# Reading mutations in a minibinder against a bacterial amidase

This site on bacterial gamma-D-glutamyl-meso-diaminopimelate amidase poses a mixed chemical problem. It offers greasy side chains to bury, backbone groups that need hydrogen-bond partners, and charges that are costly to strip of water. All structures and outcomes here are computed predictions, and real binding may differ.

Target: MDLNRNFPAANWKEGETVYRWNSAAEERDVVLLTGDKPGSEPETQALCQLIHRIQPAWVVSFHDPLACIEDPRHSELGEWLAQAFELPLVTSVGYETPGSFGSWCADLNLHCITAEFPPISSDEAQRKISLCDGKLAALAS

Starting 66-residue binder: RDSPPFYVTDPNGISRLVAIFKRRDSDGNTFAVALLNPDGSIEIYYAKSMEEALRLLRRILEEYRR

In silico complex, binder last:
């Protein structure tokens, strides 16, 4: 089950959804399970409760592998993150993500920026996070 | 329109979701870094600037839970 398909967004979909690699890997669509019902997982429930409790002005959520900063509002924060991470700024990733955190935030009119790191192996992802984290610290102001 | 969540997985296979929030009020702790644990608990660390929040994120990623 994938947490980023379990949020109780209006577009949540029971059963199976797809996660798509870029166009060069269309045959590698990954089937993701969405849970028994929207918000079924403890992690999803906890994050939703936190958002309702603190009422944030915005949230930055971290993902991979699309190698971009997705900011539907094309804000100054999105531009800053794109420069800091050396990633392109886009307003959409270009495919449907039913039950995603970003979809749920959009339902709430909550500004959610999604920071996507490049595609990498599981072990390599851990190493790149450490390197990107160091780069973040060096560039942040 | 998001990809799967970004997980930080330790050598024991425990994965965590990470996010940064900006709070609406200005009580001096304007930013929060949240680490979502597999048991549904959330660790929250407050920061006064985006730079501090990013440093906290780096430290969390290095320490996994604390």
């Amino acid at each position: 089950m994938d947490l980023n398909r379990n949020f109780p967004a209006a577009n949540w979909k029971e059963g199976e959804t797809v996660y798509r690699w870029n166009s060069a890997a269309e045959e590698r669509d990954v089937v993701l399970l969405t849970g028994d019902k929207p918000g079924s997982e403890p992690e999803t429930q906890a994050l939703c409760q936190l958002i309702h409790r603190i009422q944030p002005a915005w949230v930055v959520s971290f993902h991979d592998p699309l190698a971009c900063i997705e900011d539907p509002r094309h804000s100054e924060l999105g531009e800053w993150l794109a420069q800091a991470f050396e990633l392109p700024l886009v307003t959409s990733v270009g495919y449907e993500t039913p039950g995603s955190f970003g979809s749920w935030c959009a339902d709430l009119n909550l500004h959610c920026i999604t920071a996507e790191f490049p595609p990498i192996s599981s072990d390599e992802a851990q190493r790149k996070i450490s390197l990107c984290d160091g780069k973040l610290a060096a560039l942040a102001s | 329109r998001d990809s799967p969540p970004f997980y930080v997985t330790d050598p024991n296979g425990i994965s965590r979701l990470v996010a940064i929030f900006k709070r609406r009020d200005s009580d001096g702790n304007t930013f929060a870094v949240a680490l979502l644990n597999p048991d549904g608990s959330i660790e929250i660390y407050y920061a006064k600037s985006m730079e501090e929040a990013l440093r906290l994120l780096r430290r969390i990623l290095e320490e996994y839970r604390r």

Each mutant is made from and compared with the reference, the best design so far. Target residues are labelled as such, and all others belong to the binder.

## A19V+E62R

Q: Strand residue Ala19 only grazes target Val59 through Phe62, and helix residue Glu62 has no steady partner. Determine whether predicted binding rises after A19V+E62R.

A: Yes, it rises, and this mutant becomes the reference. In a shifted pose, Val19 packs against target Leu47, Val59 and Ser61, Arg62 meets target Gln126, and Leu61 gains target Ser122 and Ala125. Valine plausibly fills a hydrophobic gap, though either mutation could be responsible.

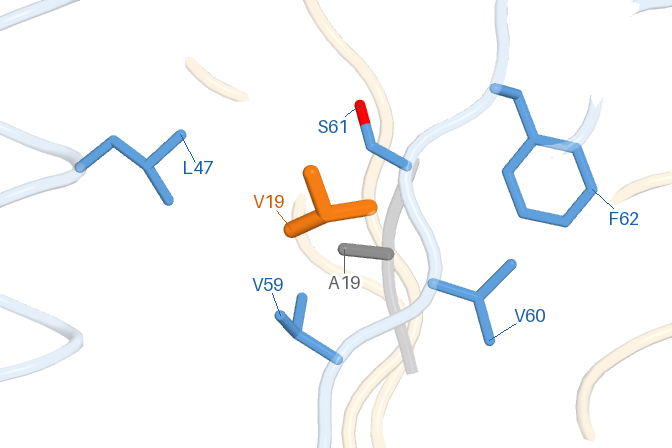
A19V beside target Leu47, Val59 and Ser61, with the old side chain gray, the new one orange and target residues blue. The close-ups each come from a single predicted structure, whose polar contacts are dashed; some don't hold up in repeat predictions, and the text doesn't count them.

## S3P+F6Q

Q: In the N-terminal loop, Ser3 brushes target Asp64, while Phe6 rests on target Phe62 and His63. Is S3P+F6Q likely to be harmful to binding?

A: Yes, likely harmful. The pose moves, Pro3 just reaches target Trp21, and Gln6 finds no lasting contact. Lost aromatic packing is a plausible cause.

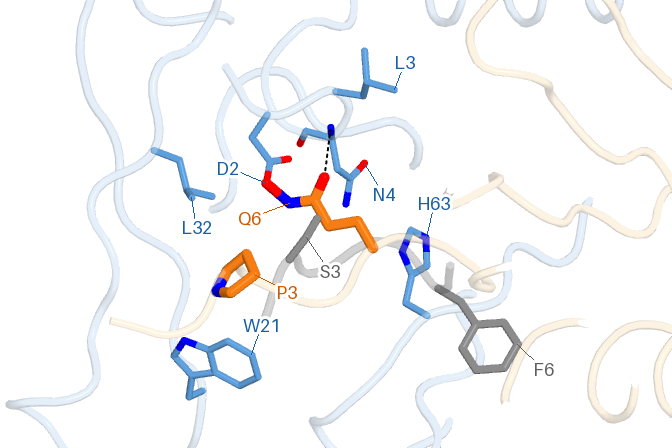
S3P+F6Q near target Trp21 and His63, with the old binder laid onto the new pose.

## P4H+P38R

Q: Loop residues Pro4 and Pro38 lightly touch target Asp64 and target Pro42 and Glu43, respectively. Is the binder predicted to bind better with P4H+P38R?

A: No, about the same, so the reference stays. His4 forms a backbone hydrogen bond with target Asp64, and Arg38 a salt bridge with target Glu43. These may only repay the cost of displacing water.

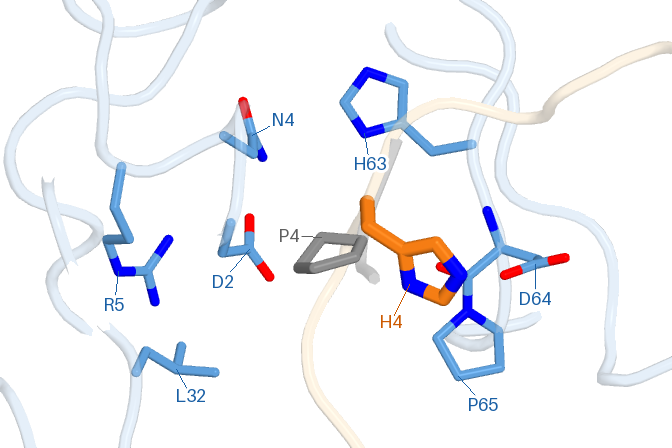
P4H near target His63, Asp64 and Pro65.

## F21V+E51V

Q: Strand residue Phe21 covers target Ile54, Pro56 and Val59, and helix residue Glu51 leans on target Leu136. Determine whether predicted binding rises after F21V+E51V.

A: No, it stays flat. Val21 keeps the same partners, while Val51 meets target Trp80. Position 21 apparently does not require a ring.

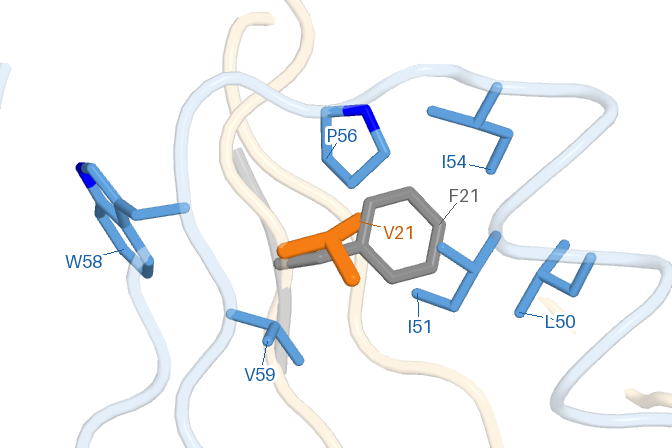
F21V beside target Ile54, Pro56 and Val59.

## N37H+L57K

Q: Strand residue Asn37 skims target Glu43, and helix residue Leu57 sits against target Phe62 and Ile129. Is N37H+L57K likely to be harmful to binding?

A: Yes, likely very harmful. No reliable bound arrangement emerges. Pressing a charged lysine into a greasy patch is the probable problem, though His37 may contribute.

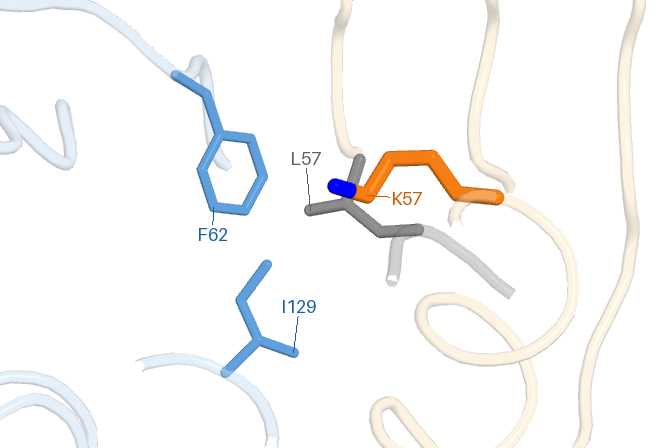
L57K laid onto the reference pose, beside target Phe62 and Ile129.

## K22Y+R66K

Q: Strand residue Lys22 pairs its backbone with target Ala57 and Trp58. Terminal Arg66 forms a salt bridge with target Asp64 and a hydrogen bond to the backbone of target Ile120. Is binding expected to be better with K22Y+R66K?

A: No, worse. Tyr22 preserves the pairing, but Lys66 holds neither partner. Lysine may be unable to replace arginine's broad, multiply bonding tip.

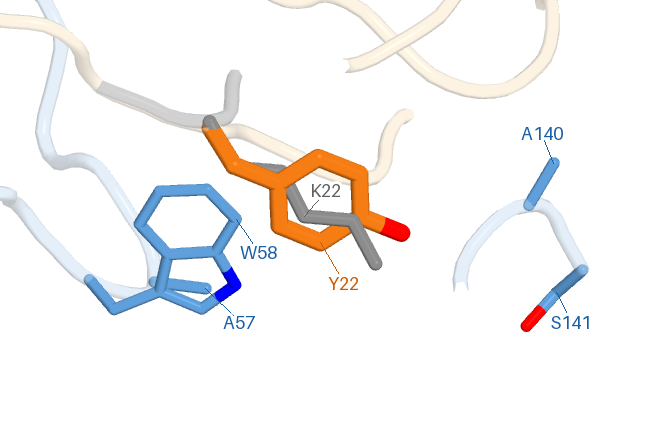
K22Y beside target Ala57 and Trp58.

## P4E+V18H

Q: Pro4 brushes target Asp64, and strand residue Val18 grazes target Phe62. Determine whether predicted binding rises after P4E+V18H.

A: No, it falls. Glu4 gains backbone hydrogen bonds with target His63 and Asp64 but lies near target Asp2, where repulsion may outweigh them. His18 still makes little contact.

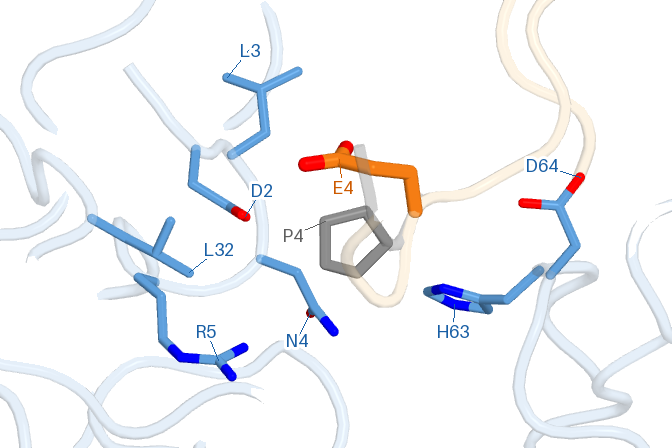
P4E near target Asp2, His63 and Asp64.

## V18M+L54I

Q: Val18 skims target Phe62, while helix residue Leu54 nestles against target Trp80 and Cys132. Is V18M+L54I likely to be harmful to binding?

A: Yes, likely harmful. Met18 adds little and Ile54 keeps both partners, but the pose shifts and the helix loses contacts with target Ser122, Ala125 and Leu136. Isoleucine's branch near the backbone may seat the helix differently.

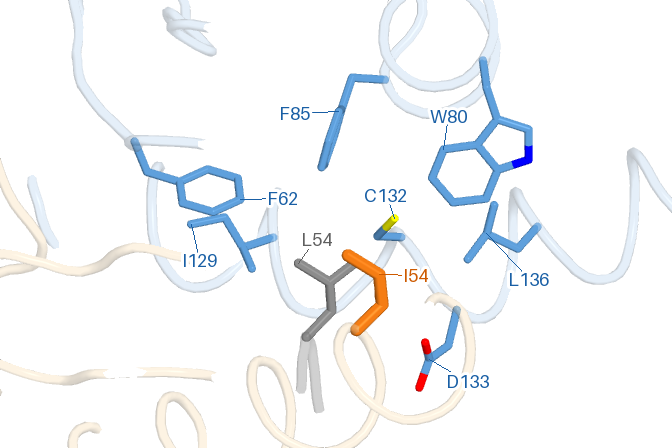
L54I beside target Trp80, Phe85 and Cys132.

## F6W+F21W

Q: Phe6 lies on target Phe62 and His63, and Phe21 on target Ile54, Pro56 and Val59. Is the binder predicted to bind better with F6W+F21W?

A: No, worse. Both tryptophans keep those partners, and Trp21 adds target Leu50. The contacts do not explain the decline, though excess bulk might.

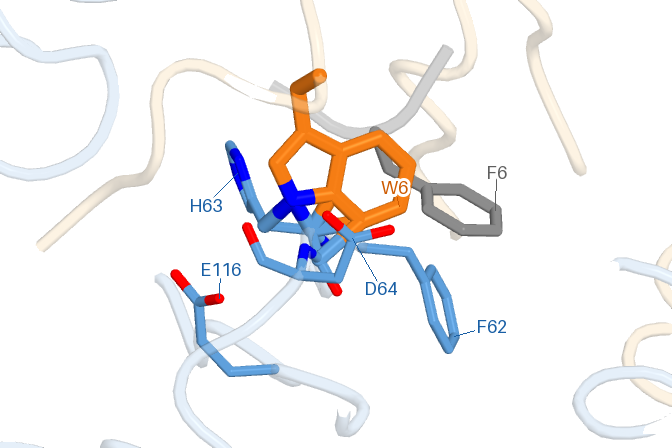
F6W beside target Phe62 and His63.

## L61P+R62N

Q: In the helix, Leu61 makes a backbone hydrogen bond to target Ser122 and packs against target Ala125 and Gln126. Arg62 also meets that glutamine. Determine whether predicted binding rises after L61P+R62N.

A: No, it falls sharply, and the binder cannot be placed with confidence. Proline lacks a backbone amide hydrogen and probably distorts the helix, while asparagine has less reach than arginine.

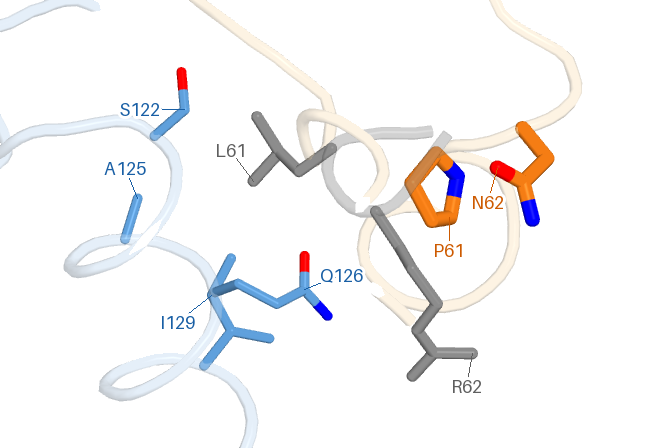
L61P+R62N near target Ser122, Ala125 and Gln126.

## P5T+R23I

Q: Loop residue Pro5 lightly touches target Asp2 and His63, as loop residue Arg23 does target Ile54. Is P5T+R23I likely to be harmful to binding?

A: Yes, likely harmful. Both replacements remain marginal, but Val19 loses target Ser61 and Leu61 its bond to target Ser122, suggesting an indirect effect.

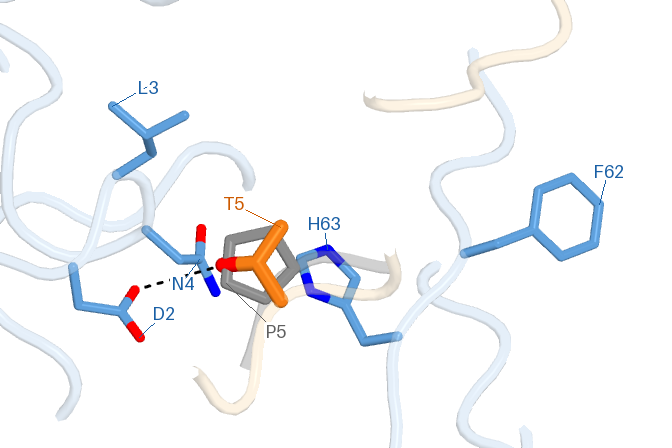
P5T near target Asp2, Asn4 and His63.

## L36E+L54I

Q: Strand residue Leu36 covers target Ala46 and Leu47, and Leu54 meets target Trp80 and Cys132. Is binding expected to be better with L36E+L54I?

A: No, far worse, with no dependable pose. The earlier mutant containing L54I suffers less, so suspicion falls on glutamate's charge facing a nonpolar surface.

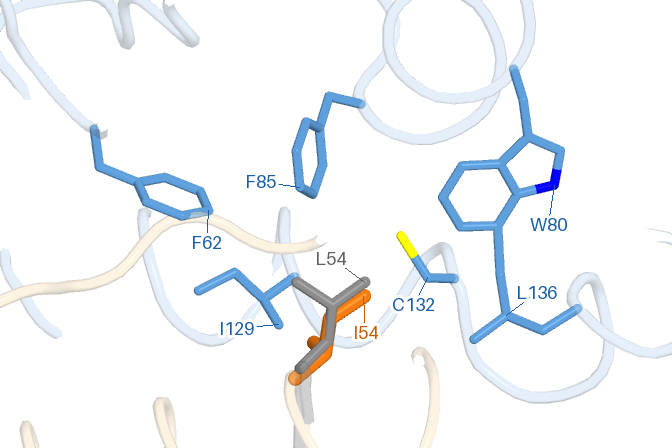
L54I laid onto the reference pose, near target Trp80 and Cys132.

## D2H+E51R

Q: Loop residue Asp2 has no steady partner, and Glu51 rests on target Leu136. Determine whether predicted binding rises after D2H+E51R.

A: No, it stays flat. His2 remains free and Arg51 keeps the same contact, so charge at position 51 seems to matter little.

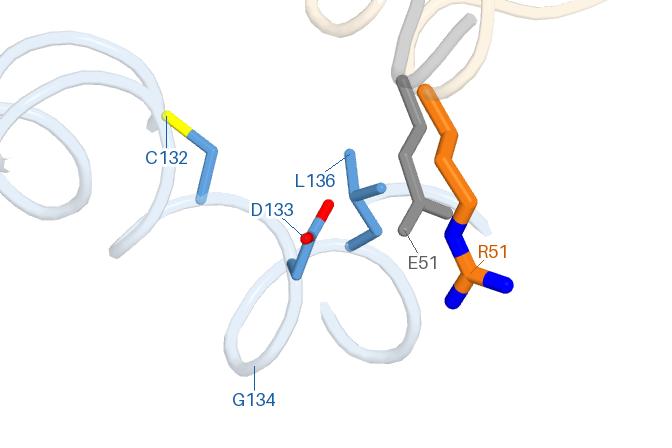
E51R near target Asp133 and Leu136.

## P5V+K22Q

Q: Pro5 grazes target Asp2 and His63, while Lys22 both pairs with and packs against target Ala57 and Trp58. Is P5V+K22Q likely to be harmful to binding?

A: Yes, likely harmful. Val5 gains target Leu3 and Asn4, and Gln22 keeps the pairing and adds a hydrogen bond to target Trp58. Packing lost at target Ala57, and between Val19 and target Ser61, may count for more.

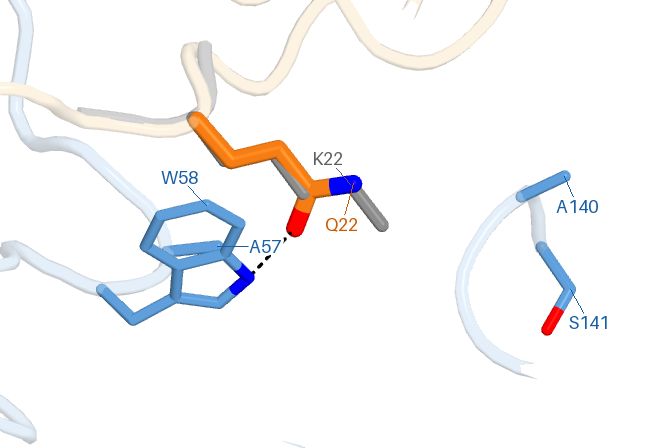
K22Q beside target Ala57 and Trp58.

## F21W+R66V

Q: Phe21 covers target Ile54, Pro56 and Val59, and Arg66 bonds to target Asp64 and Ile120. Is the binder predicted to bind better with F21W+R66V?

A: No, far worse. Trp21 again adds target Leu50, but Val66 holds nothing and the neighbouring helix loses packing. Losing arginine's polar bonds probably hurts, perhaps compounded by tryptophan's bulk.

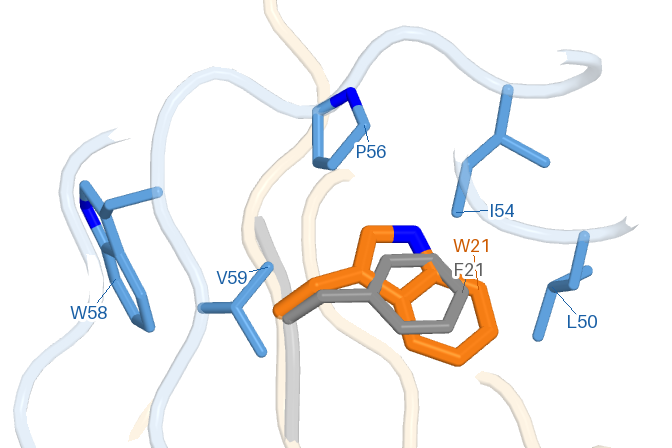
F21W beside target Leu50, Ile54, Pro56 and Val59.

## L54D+L57V

Q: Leu54 contacts target Trp80 and Cys132, and Leu57 contacts target Phe62 and Ile129. Determine whether predicted binding rises after L54D+L57V.

A: No, it falls steeply, leaving no trustworthy complex. A buried charge beside a shortened side chain probably spoils the helix's hydrophobic face.

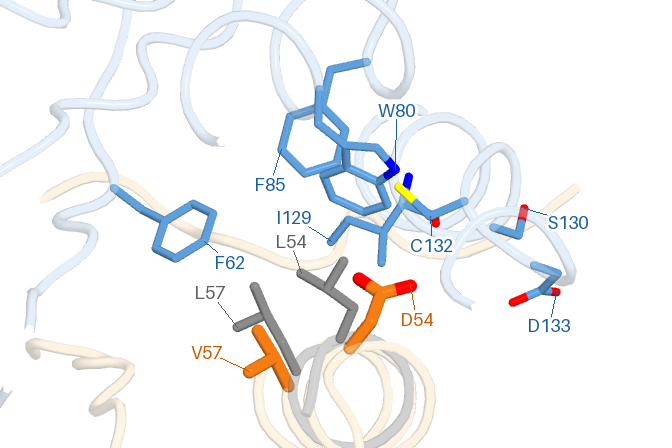
L54D+L57V laid onto the reference pose, near target Phe62, Trp80, Ile129 and Cys132.

## F31Y+L57S

Q: Strand residue Phe31 leans on target Trp58, and Leu57 on target Phe62 and Ile129. Is F31Y+L57S likely to be harmful to binding?

A: Yes, likely very harmful, and the binder's placement is uncertain. Small, polar serine probably cannot fill leucine's space. All three mutants replacing Leu57 fare this badly, though each carries a second mutation.

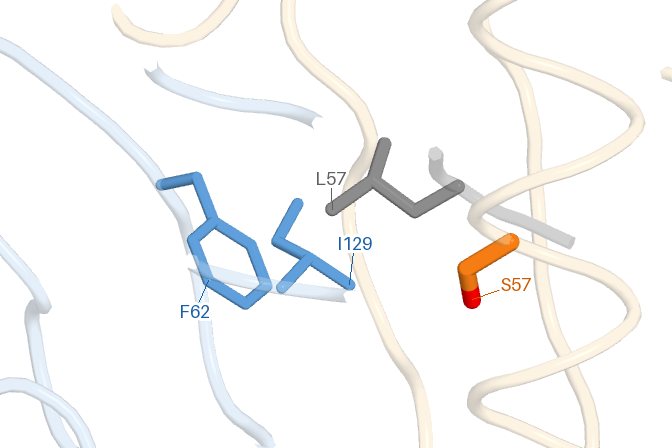
L57S beside target Phe62 and Ile129.

## Y7F+F21M

Q: Loop residue Tyr7 rests on target Leu3, and Phe21 on target Ile54, Pro56 and Val59. Is binding expected to be better with Y7F+F21M?

A: Yes, better, and this mutant becomes the reference. Phe7 reaches target Phe62, His63, Phe117, Ala125 and Ile129, while Phe6 leaves target Phe62. Met21 trades target Ile54 for target Leu50 and Ile51. Losing the hydroxyl may ease burial of the ring, and flexible methionine may fit its patch more closely.

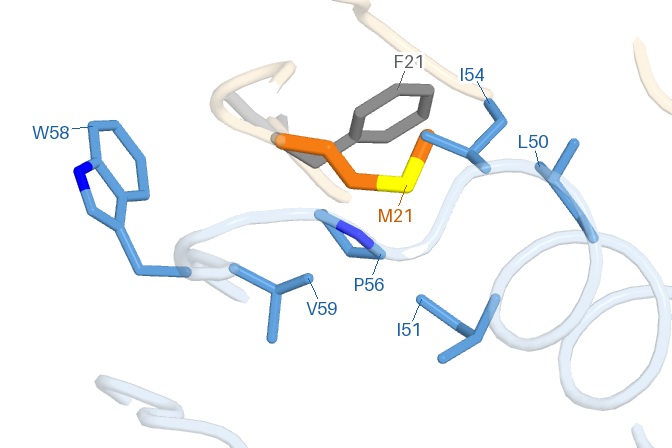
F21M beside target Leu50, Ile51, Pro56 and Val59.

## F6G+L61I

Q: Phe6 now touches target Leu3 and His63. Leu61 bonds to target Ser122 and packs against target Ala125 and Gln126. Determine whether predicted binding rises after F6G+L61I.

A: Yes, it rises, and both mutations are kept. Ile61 retains those contacts and adds packing with target Ser122 and Ile129. Gly6 merely brushes target Asp64, Leu17 picks up target Leu3, and Phe7 gives up target Ala125 and Ile129. The ring at position 6 may be dispensable once Phe7 covers target Phe62.

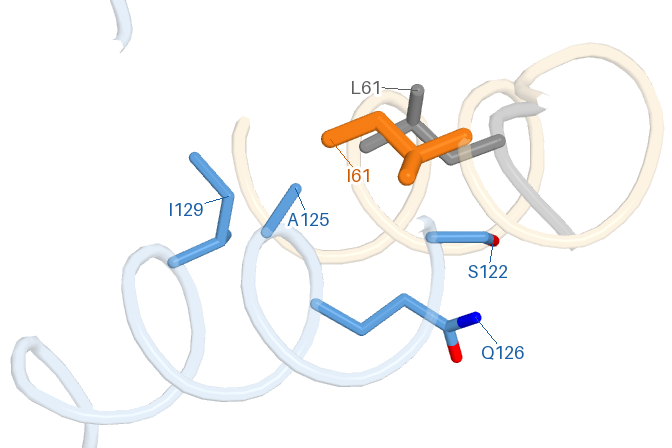
L61I beside target Ser122, Ala125, Gln126 and Ile129.

## What this target wants

The best design carries A19V+E62R, Y7F+F21M and F6G+L61I. It has a confidently modelled interface and is predicted to bind far better than the start.

Final binder: RDSPPGFVTDPNGISRLVVIMKRRDSDGNTFAVALLNPDGSIEIYYAKSMEEALRLLRRIIREYRR

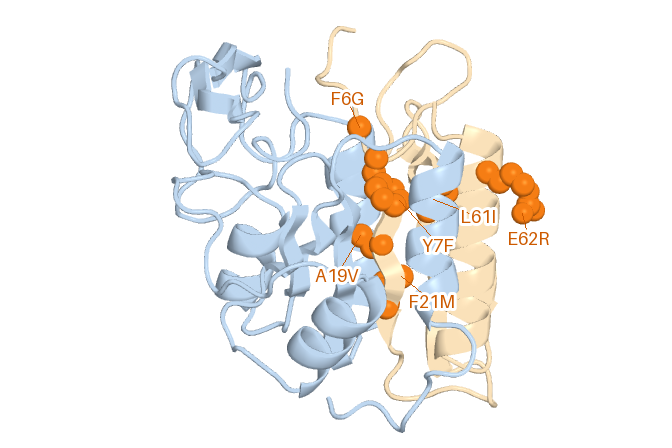
The final complex, with the target pale blue, the binder pale orange and side chains that differ from the start as orange spheres.

The predictions favor a strand whose backbone, at positions 18, 20 and 22, pairs with the target between Ala57 and Phe62. Medium-sized hydrophobic side chains suit it, as in Val19 and Met21. They also favor an aliphatic helix face of Leu54, Leu57 and Ile61 over target Trp80, Phe62 and Ile129, with Leu36 covering target Leu47. A loop phenylalanine near target Phe62 and a C-terminal arginine near target Asp64 complete the interface, roles filled by Phe7 and Arg65 in the final model.

Because the mutations come in pairs, single-residue lessons remain inferences. Position 51 appears tolerant, and extra polar bonds at the rim bring no clear gain. The predictions argue against charged or polar residues at 36, 54 and 57, proline at 61, tryptophan at 21, and replacing Arg66.